# Design review: a minibinder against ArdA

The target is the antirestriction protein ArdA from Weeksellaceae, or possibly one domain of it.

Target sequence: MSPLFQSLGLVSESHISIEIYEVWVRVQESGYDLEIIEAYADCCGSFNSIDEILEQVEESYSGKYDSDEDFAENLLIDTCCIPKDLPSYIYIDWERTARDIMMDYSTSNGYYFRNV

Starting design, a 93-residue minibinder: SPEFARRRREIFVKYVEMFNELSDQIQDPELKRRAVQEVSEGINAILGYFFSLLPFLDSPEAEEEHLRGFEGSLQAVLERLKAVVEAEKRANN

Computed backbone of the complex, before any changes:
Amino acid sequence: MSPLFQSLGLVSESHISIEIYEVWVRVQESGYDLEIIEAYADCCGSFNSIDEILEQVEESYSGKYDSDEDFAENLLIDTCCIPKDLPSYIYIDWERTARDIMMDYSTSNGYYFRNV
Amino acid sequence: SPEFARRRREIFVKYVEMFNELSDQIQDPELKRRAVQEVSEGINAILGYFFSLLPFLDSPEAEEEHLRGFEGSLQAVLERLKAVVEAEKRANN
């Protein structure tokens, strides 16, 4: 079942809500790829409305990455915590670094969201 | 156009009402759950595909063809659900 339908309670074991249509209209209007919206719904809980989900995605979406380590490195570069041209004799434990960073982030299908 | 959007929504609402009416007739709870899940997966695929076409509809004729395809796809889901309901009714007689 779609994570978005589950998160909004649009399909139960016995009923399908007509609100599915309006949710799709709002997703189309948002300009976000559906995959981003579905990933947020998958990792981040249940919500009362599609507008709430879209607001949270807008505030929390942090990009698509191949791994936690890739995400962590890009985050630290983008926030100027490390230089883009780090000398090769400096070794960062990316596994440990990513683990600590991910305490503040949630992810699904390679999409990353900052926890509230 | 506003008329196109209204007609598209009316088609969807009509079919969801029919899906729920038919699924309500299923007596076996596990069969009902699987049927509702299969219909919801069909709905998701249909909406995804037909909404992706919207930016490319450039004429009233394209809009009419879109509505026919949308309804035809929902009708196919309905026919599969009807078959499930009828099979259970015959097994219960």

The site combines a target helix, which presents I18, I20, Y21, W24 and V25 beside polar E22 and Q28, with the preceding loop from V11 to S17. The binder meets it with helices 1 and 2.

All structures and effects on binding described here are computed, not measured. Each variant is compared with the working design, meaning the best so far, and swaps always name binder residues.

## 1. V16L

Binder V16, in helix 1, rests against target I16 and I18. Leucine here is predicted to leave binding about the same. It keeps both partners, which suggests room for a larger aliphatic side chain but no reward for it. V16 stays.

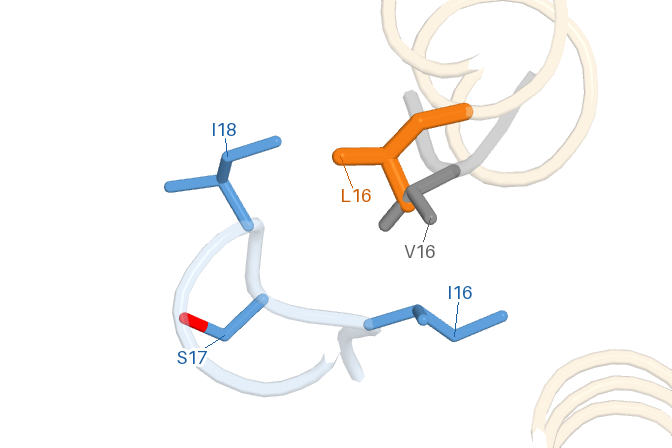
V16L beside target I16, S17 and I18, with the old side chain gray, the new one orange and target residues blue. Dashes in these pictures mark polar contacts in a single prediction; some don't hold up in repeat predictions, and the text doesn't count them.

## 2. F12L

Binder F12, also in helix 1, lies against target I18, I20 and Y21. The swap is expected to reduce affinity sharply and is dropped. Leucine reaches only Y21, so the smaller side chain probably underfills a hydrophobic patch that the ring covers.

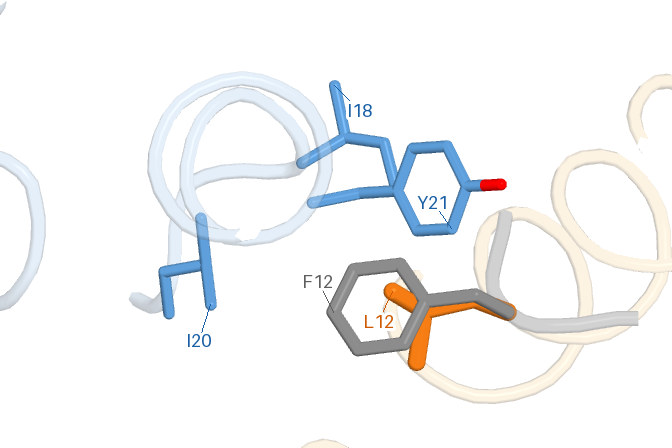
F12L with target I18, I20 and Y21.

## 3. N20W+L47I

Binder N20, in helix 1, touches target H15 and hydrogen-bonds to the I16 backbone, while L47 in helix 2 contacts target W24. Together the swaps are predicted to impair binding severely, and neither is kept.

Both new residues retain those contacts, and I47 adds target Y21, but binder V16, K32 and S40 lose contact with the target loop. The bulky indole or the β-branched isoleucine may disturb how the helices sit; their effects cannot be separated here.

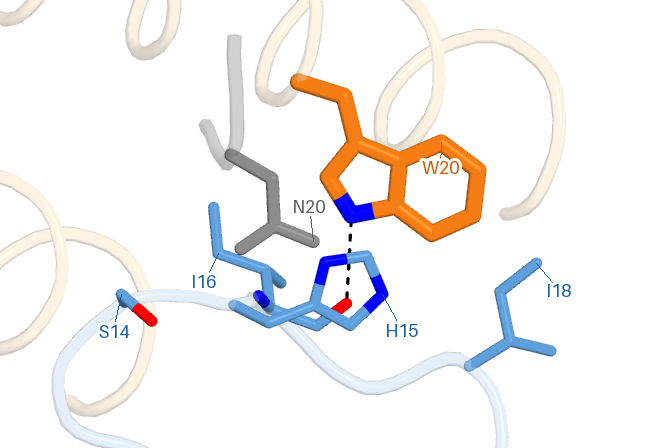
N20W with target S14, H15, I16 and I18.

## 4. R8M+R33E

In helix 1, binder R8 leans on target Y21 and hydrogen-bonds to it. In helix 2, R33 touches target E13. Predicted affinity hardly moves, so both arginines stay. M8 keeps the packing without the hydrogen bond, and E33 puts a like charge near E13. Neither the bond nor the charge seems decisive.

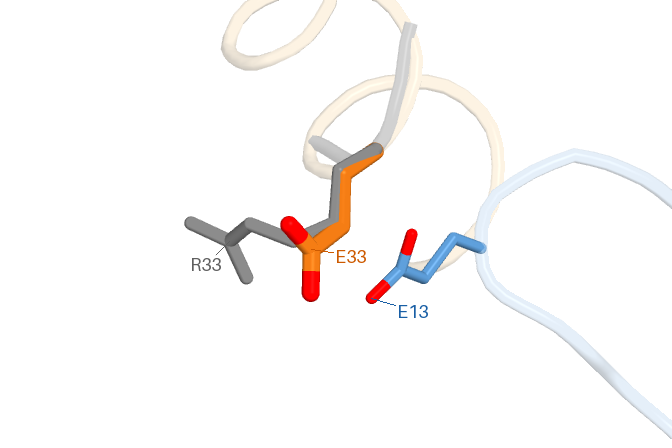
R33E with target E13.

## 5. F51Y

Binder F51, in helix 2, spans target Y21, W24, V25 and Q28. Tyrosine is expected to bind about equally well. It preserves those contacts and adds a hydrogen bond to Y21, which may only repay the cost of taking the hydroxyl out of water. F51 is retained.

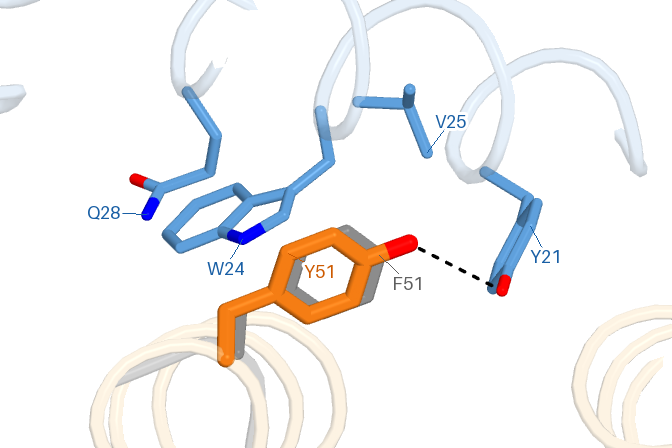
F51Y with target Y21, W24, V25 and Q28.

## 6. F12L+V36N

Binder F12 covers target I18, I20 and Y21, and V36 in helix 2 meets target loop residues E13, S14 and I16. This variant is predicted to impair binding and is set aside.

L12 misses I20, while N36 gives up S14 and hydrogen-bonds to the E13 backbone. Binder R33 also gains a salt bridge to E13. The penalty is smaller than for F12L alone, so the new loop contacts may partly offset the missing ring.

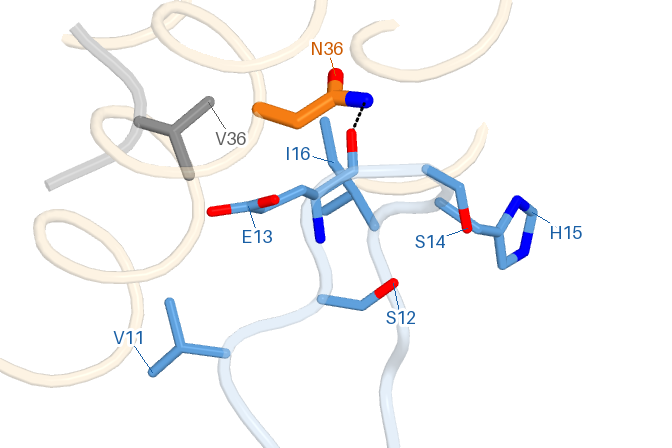
V36N with the target loop from V11 to I16.

## 7. R9I+F12L

Binder R9, in helix 1, touches target Y21 and forms a salt bridge with E22, next to the patch under F12. Replacing both is expected to reduce affinity greatly, and the pair is discarded. No reliable bound arrangement emerges, so new contacts cannot be described. F12L alone is already very costly, leaving the share of R9I unknown.

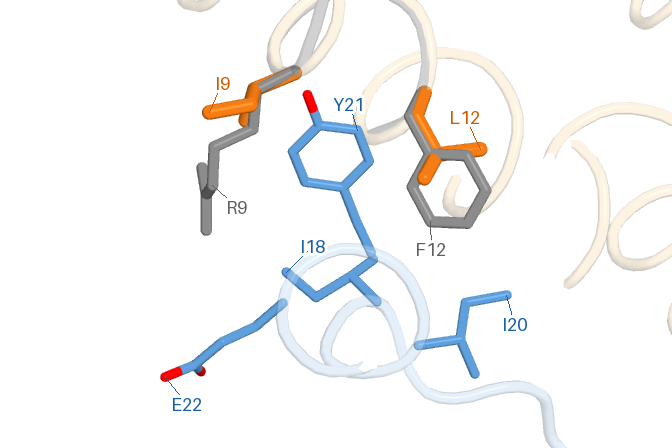
R9I+F12L with target I18, I20, Y21 and E22.

## 8. S23N+R33K

Binder S23, in helix 1, only grazes target S14, and R33 lies against target E13. The prediction is for essentially unchanged binding, and neither swap is adopted. N23 remains marginal, while K33 forms a salt bridge with E13. As with R33E, charge here seems to matter little, perhaps because water screens it.

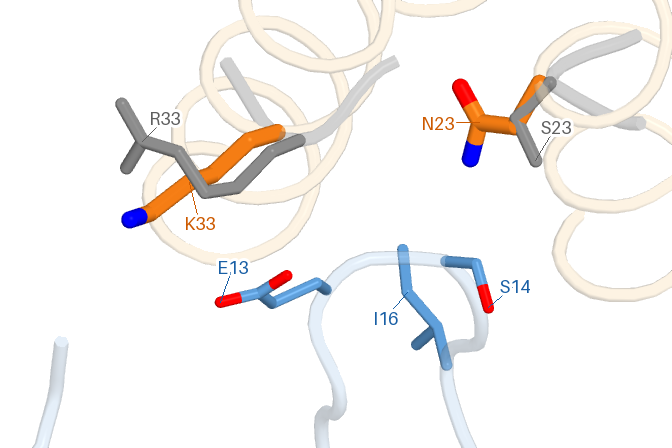
S23N+R33K with target E13, S14 and I16.

## 9. G48Y+F51S

In helix 2, binder G48 scarcely reaches target W24, whereas F51 covers target Y21, W24, V25 and Q28. Affinity is expected to hold steady, and the working design stands.

S51 keeps only W24 and Q28, while Y48 reaches target L34 and hydrogen-bonds to E35. The new tyrosine may compensate for the lost ring, or position 51 may simply be tolerant.

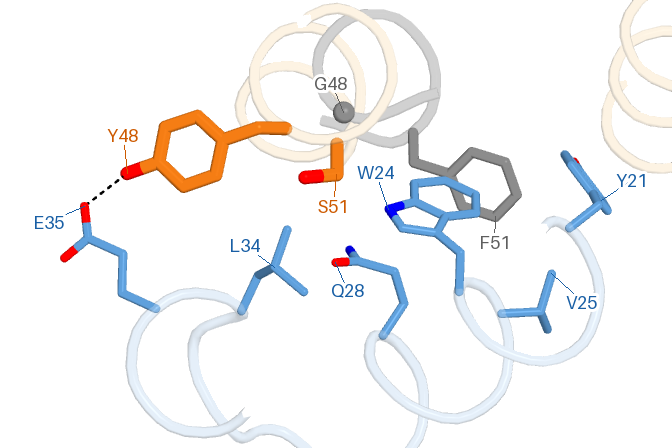
G48Y+F51S with target Y21, W24, V25, Q28, L34 and E35.

## 10. S40E

Binder S40, in helix 2, touches target V11. Glutamate is predicted to improve binding, and S40E enters the working design.

E40 hydrogen-bonds to the backbone of target S12. Nearby packing shifts too: binder N20 trades target H15 for I16, and binder I43 loses I16. The likely gain is that a longer side chain can offer its carboxylate to an exposed backbone amide in the loop.

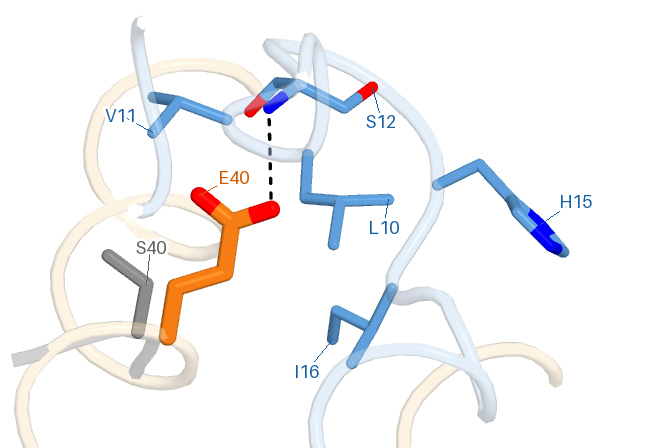
S40E with target L10, V11, S12, H15 and I16.

## 11. V36T+P55D

Binder V36 contacts target E13, S14 and I16, while P55, farther along helix 2, just brushes target Q28. These swaps make no appreciable difference to predicted binding and are not carried forward. T36 loses I16 but keeps the others, plausibly because threonine resembles valine in shape. D55 stays at the fringe.

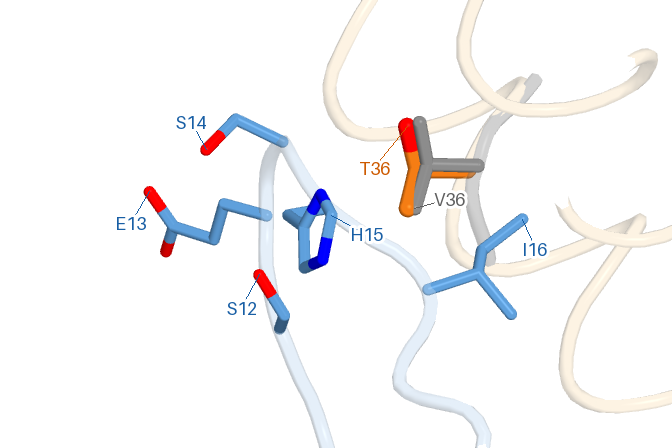
V36T with the target loop from S12 to I16.

## 12. F51V+S52Y

Binder F51 lies across target Y21, W24, V25 and Q28, and its neighbor S52 hardly meets Q28. Expected affinity is much the same, so neither swap is kept. V51 lets go of Y21, while Y52 settles against W24 and Q28. As in variant 9, the ring at 51 appears replaceable, at least with a tyrosine added nearby.

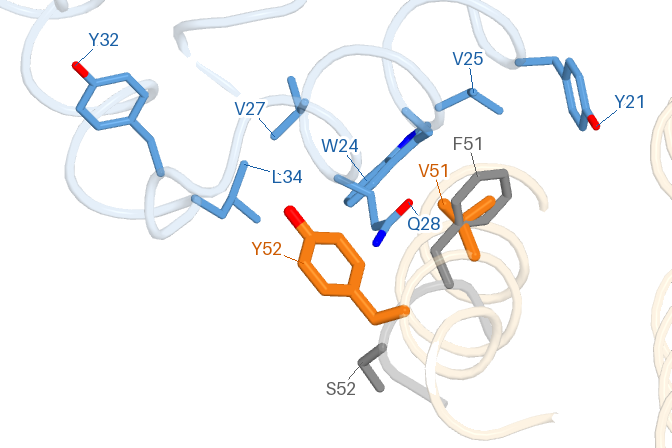
F51V+S52Y with target residues including Y21, W24, V25 and Q28.

## 13. A5D+N44Y

Binder A5, in helix 1, has only glancing contact with target Y21. In the working design, N44 of helix 2 touches target F5 and hydrogen-bonds to W24. The pair is expected to enhance affinity, and both swaps join S40E.

Y44 nestles among target S2, F5, W24, L34 and E38 and hydrogen-bonds to E38. Binder E40 releases the target S12 backbone and bonds to that of S2. Tyrosine suits a hydrophobic patch with an acidic edge and probably supplies the gain, since D5 remains peripheral, but neither swap is tested alone.

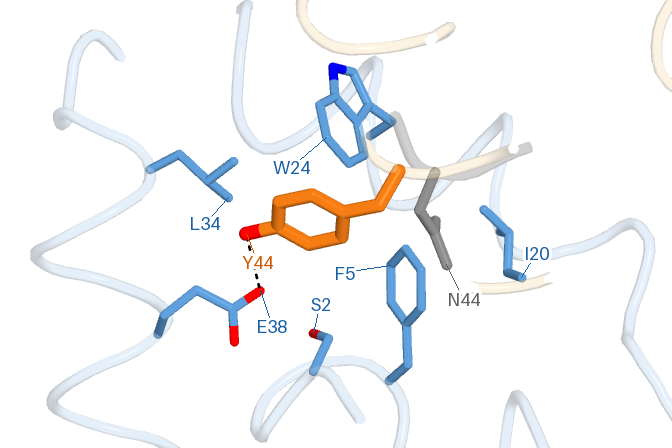
N44Y with target S2, F5, I20, W24, L34 and E38.

## 14. E40L

Binder E40 now lies against target M1, F5 and V11 while hydrogen-bonding to the S2 backbone. Leucine is predicted to impair binding, so glutamate stays. L40 touches target M1 and I16, and its side chain cannot hydrogen-bond. Together with S40E, this suggests that the position needs both reach and a polar tip.

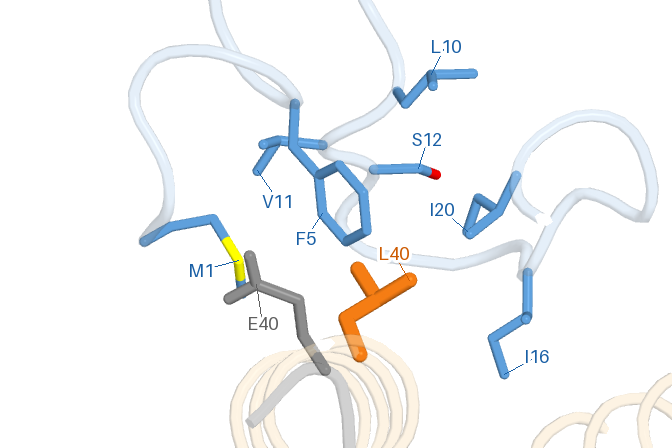
E40L with target residues including M1, F5, V11 and I16.

## 15. L47M

Binder L47 sits against target W24. Methionine is expected to reduce affinity and is not retained. M47 keeps W24 and adds Y21, while some packing by binder R9, N20 and V36 is lost. The local contacts do not explain the decline, though a more flexible side chain may cost more to hold in place.

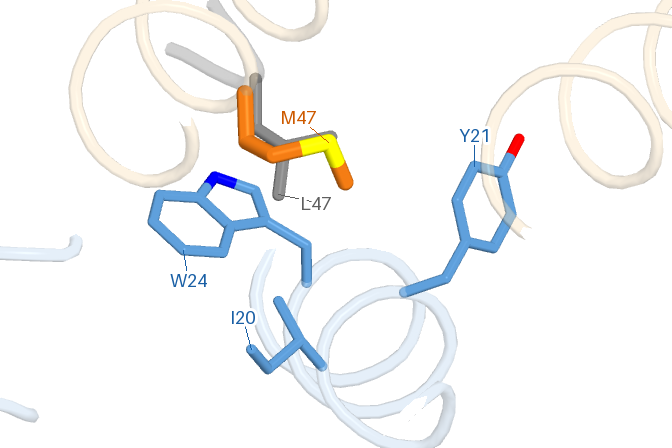
L47M with target I20, Y21 and W24.

## 16. F12M+L47I

Binder F12 contacts target I18, I20 and Y21, and L47 contacts target W24. A large loss of affinity is predicted, and both swaps are dropped.

M12 misses I20, while I47 touches Y21 as well as W24. The result fits a need for the ring at 12, but L47I also appears in the poorly faring variant 3, so either swap or both may be responsible.

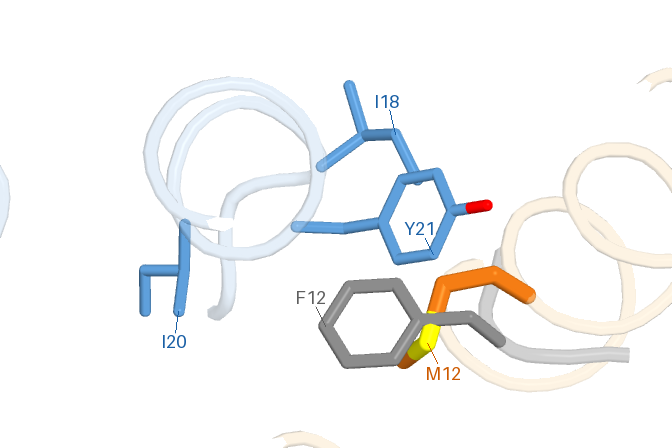
F12M with target I18, I20 and Y21.

## 17. R8V+V13Y

Binder R8 touches and hydrogen-bonds to target Y21, and V13, also in helix 1, meets target I18. Binding is predicted to stay level, leaving the working design unchanged. V8 keeps only the packing, while Y13 retains I18 and hydrogen-bonds to target E22. As in variant 4, the hydrogen bond from R8 looks dispensable.

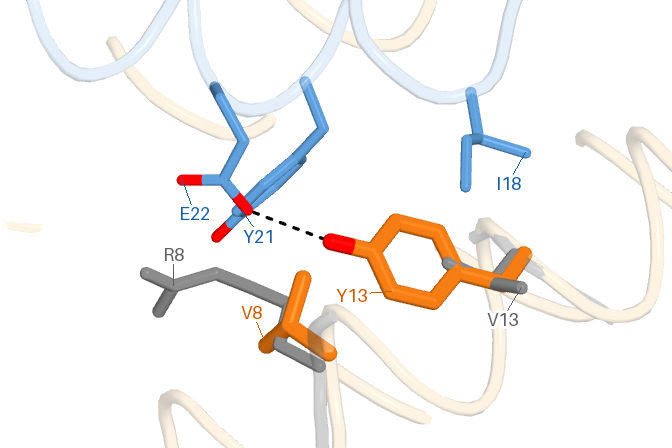
R8V+V13Y with target I18, Y21 and E22.

## The resulting design

The best design is variant 13, which carries A5D+S40E+N44Y. It is predicted to bind far better than the starting design, and its interface is modelled with confidence.

Final sequence: SPEFDRRRREIFVKYVEMFNELSDQIQDPELKRRAVQEVEEGIYAILGYFFSLLPFLDSPEAEEEHLRGFEGSLQAVLERLKAVVEAEKRANN

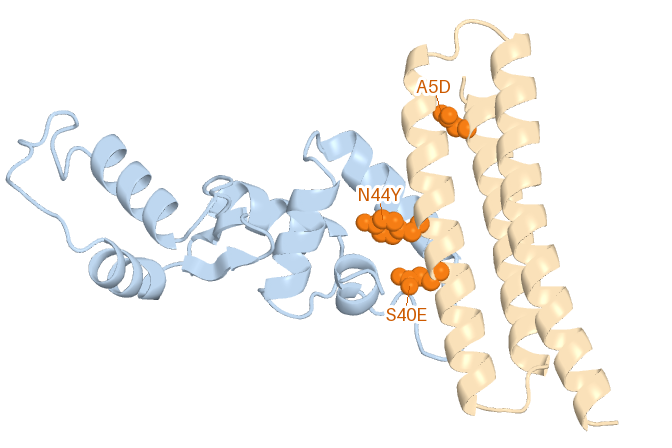
The final complex, with the target pale blue, the binder pale orange and the side chains of A5D, S40E and N44Y as orange spheres.

## What this target wants from a binder

On binder helix 1, the predictions favor phenylalanine at 12, against target I18, I20 and Y21. Every variant replacing it fares worse. Its overall bulk and shape probably matter more than any single contact, since its touch on I18 or I20 lapses in other variants without a net penalty. Binder R9 and N20 supply polar links to target E22 and the I16 backbone, though neither is tested alone.

On helix 2, the predictions favor glutamate at 40, long and polar enough to bond to target backbone, and leucine at 47, against target W24. They also favor tyrosine at 44, seen only alongside A5D, with its ring among target F5, W24 and L34 and its hydroxyl at E38.

Binder positions 8, 13, 16, 33 and 51 tolerate the swaps tried, and extra hydrogen bonds or salt bridges among them bring no predicted gain. The swaps to avoid are aliphatic residues at 12, leucine at 40 and methionine at 47. Tryptophan at 20 and isoleucine at 47 also warrant caution, although the evidence against them comes only from paired swaps.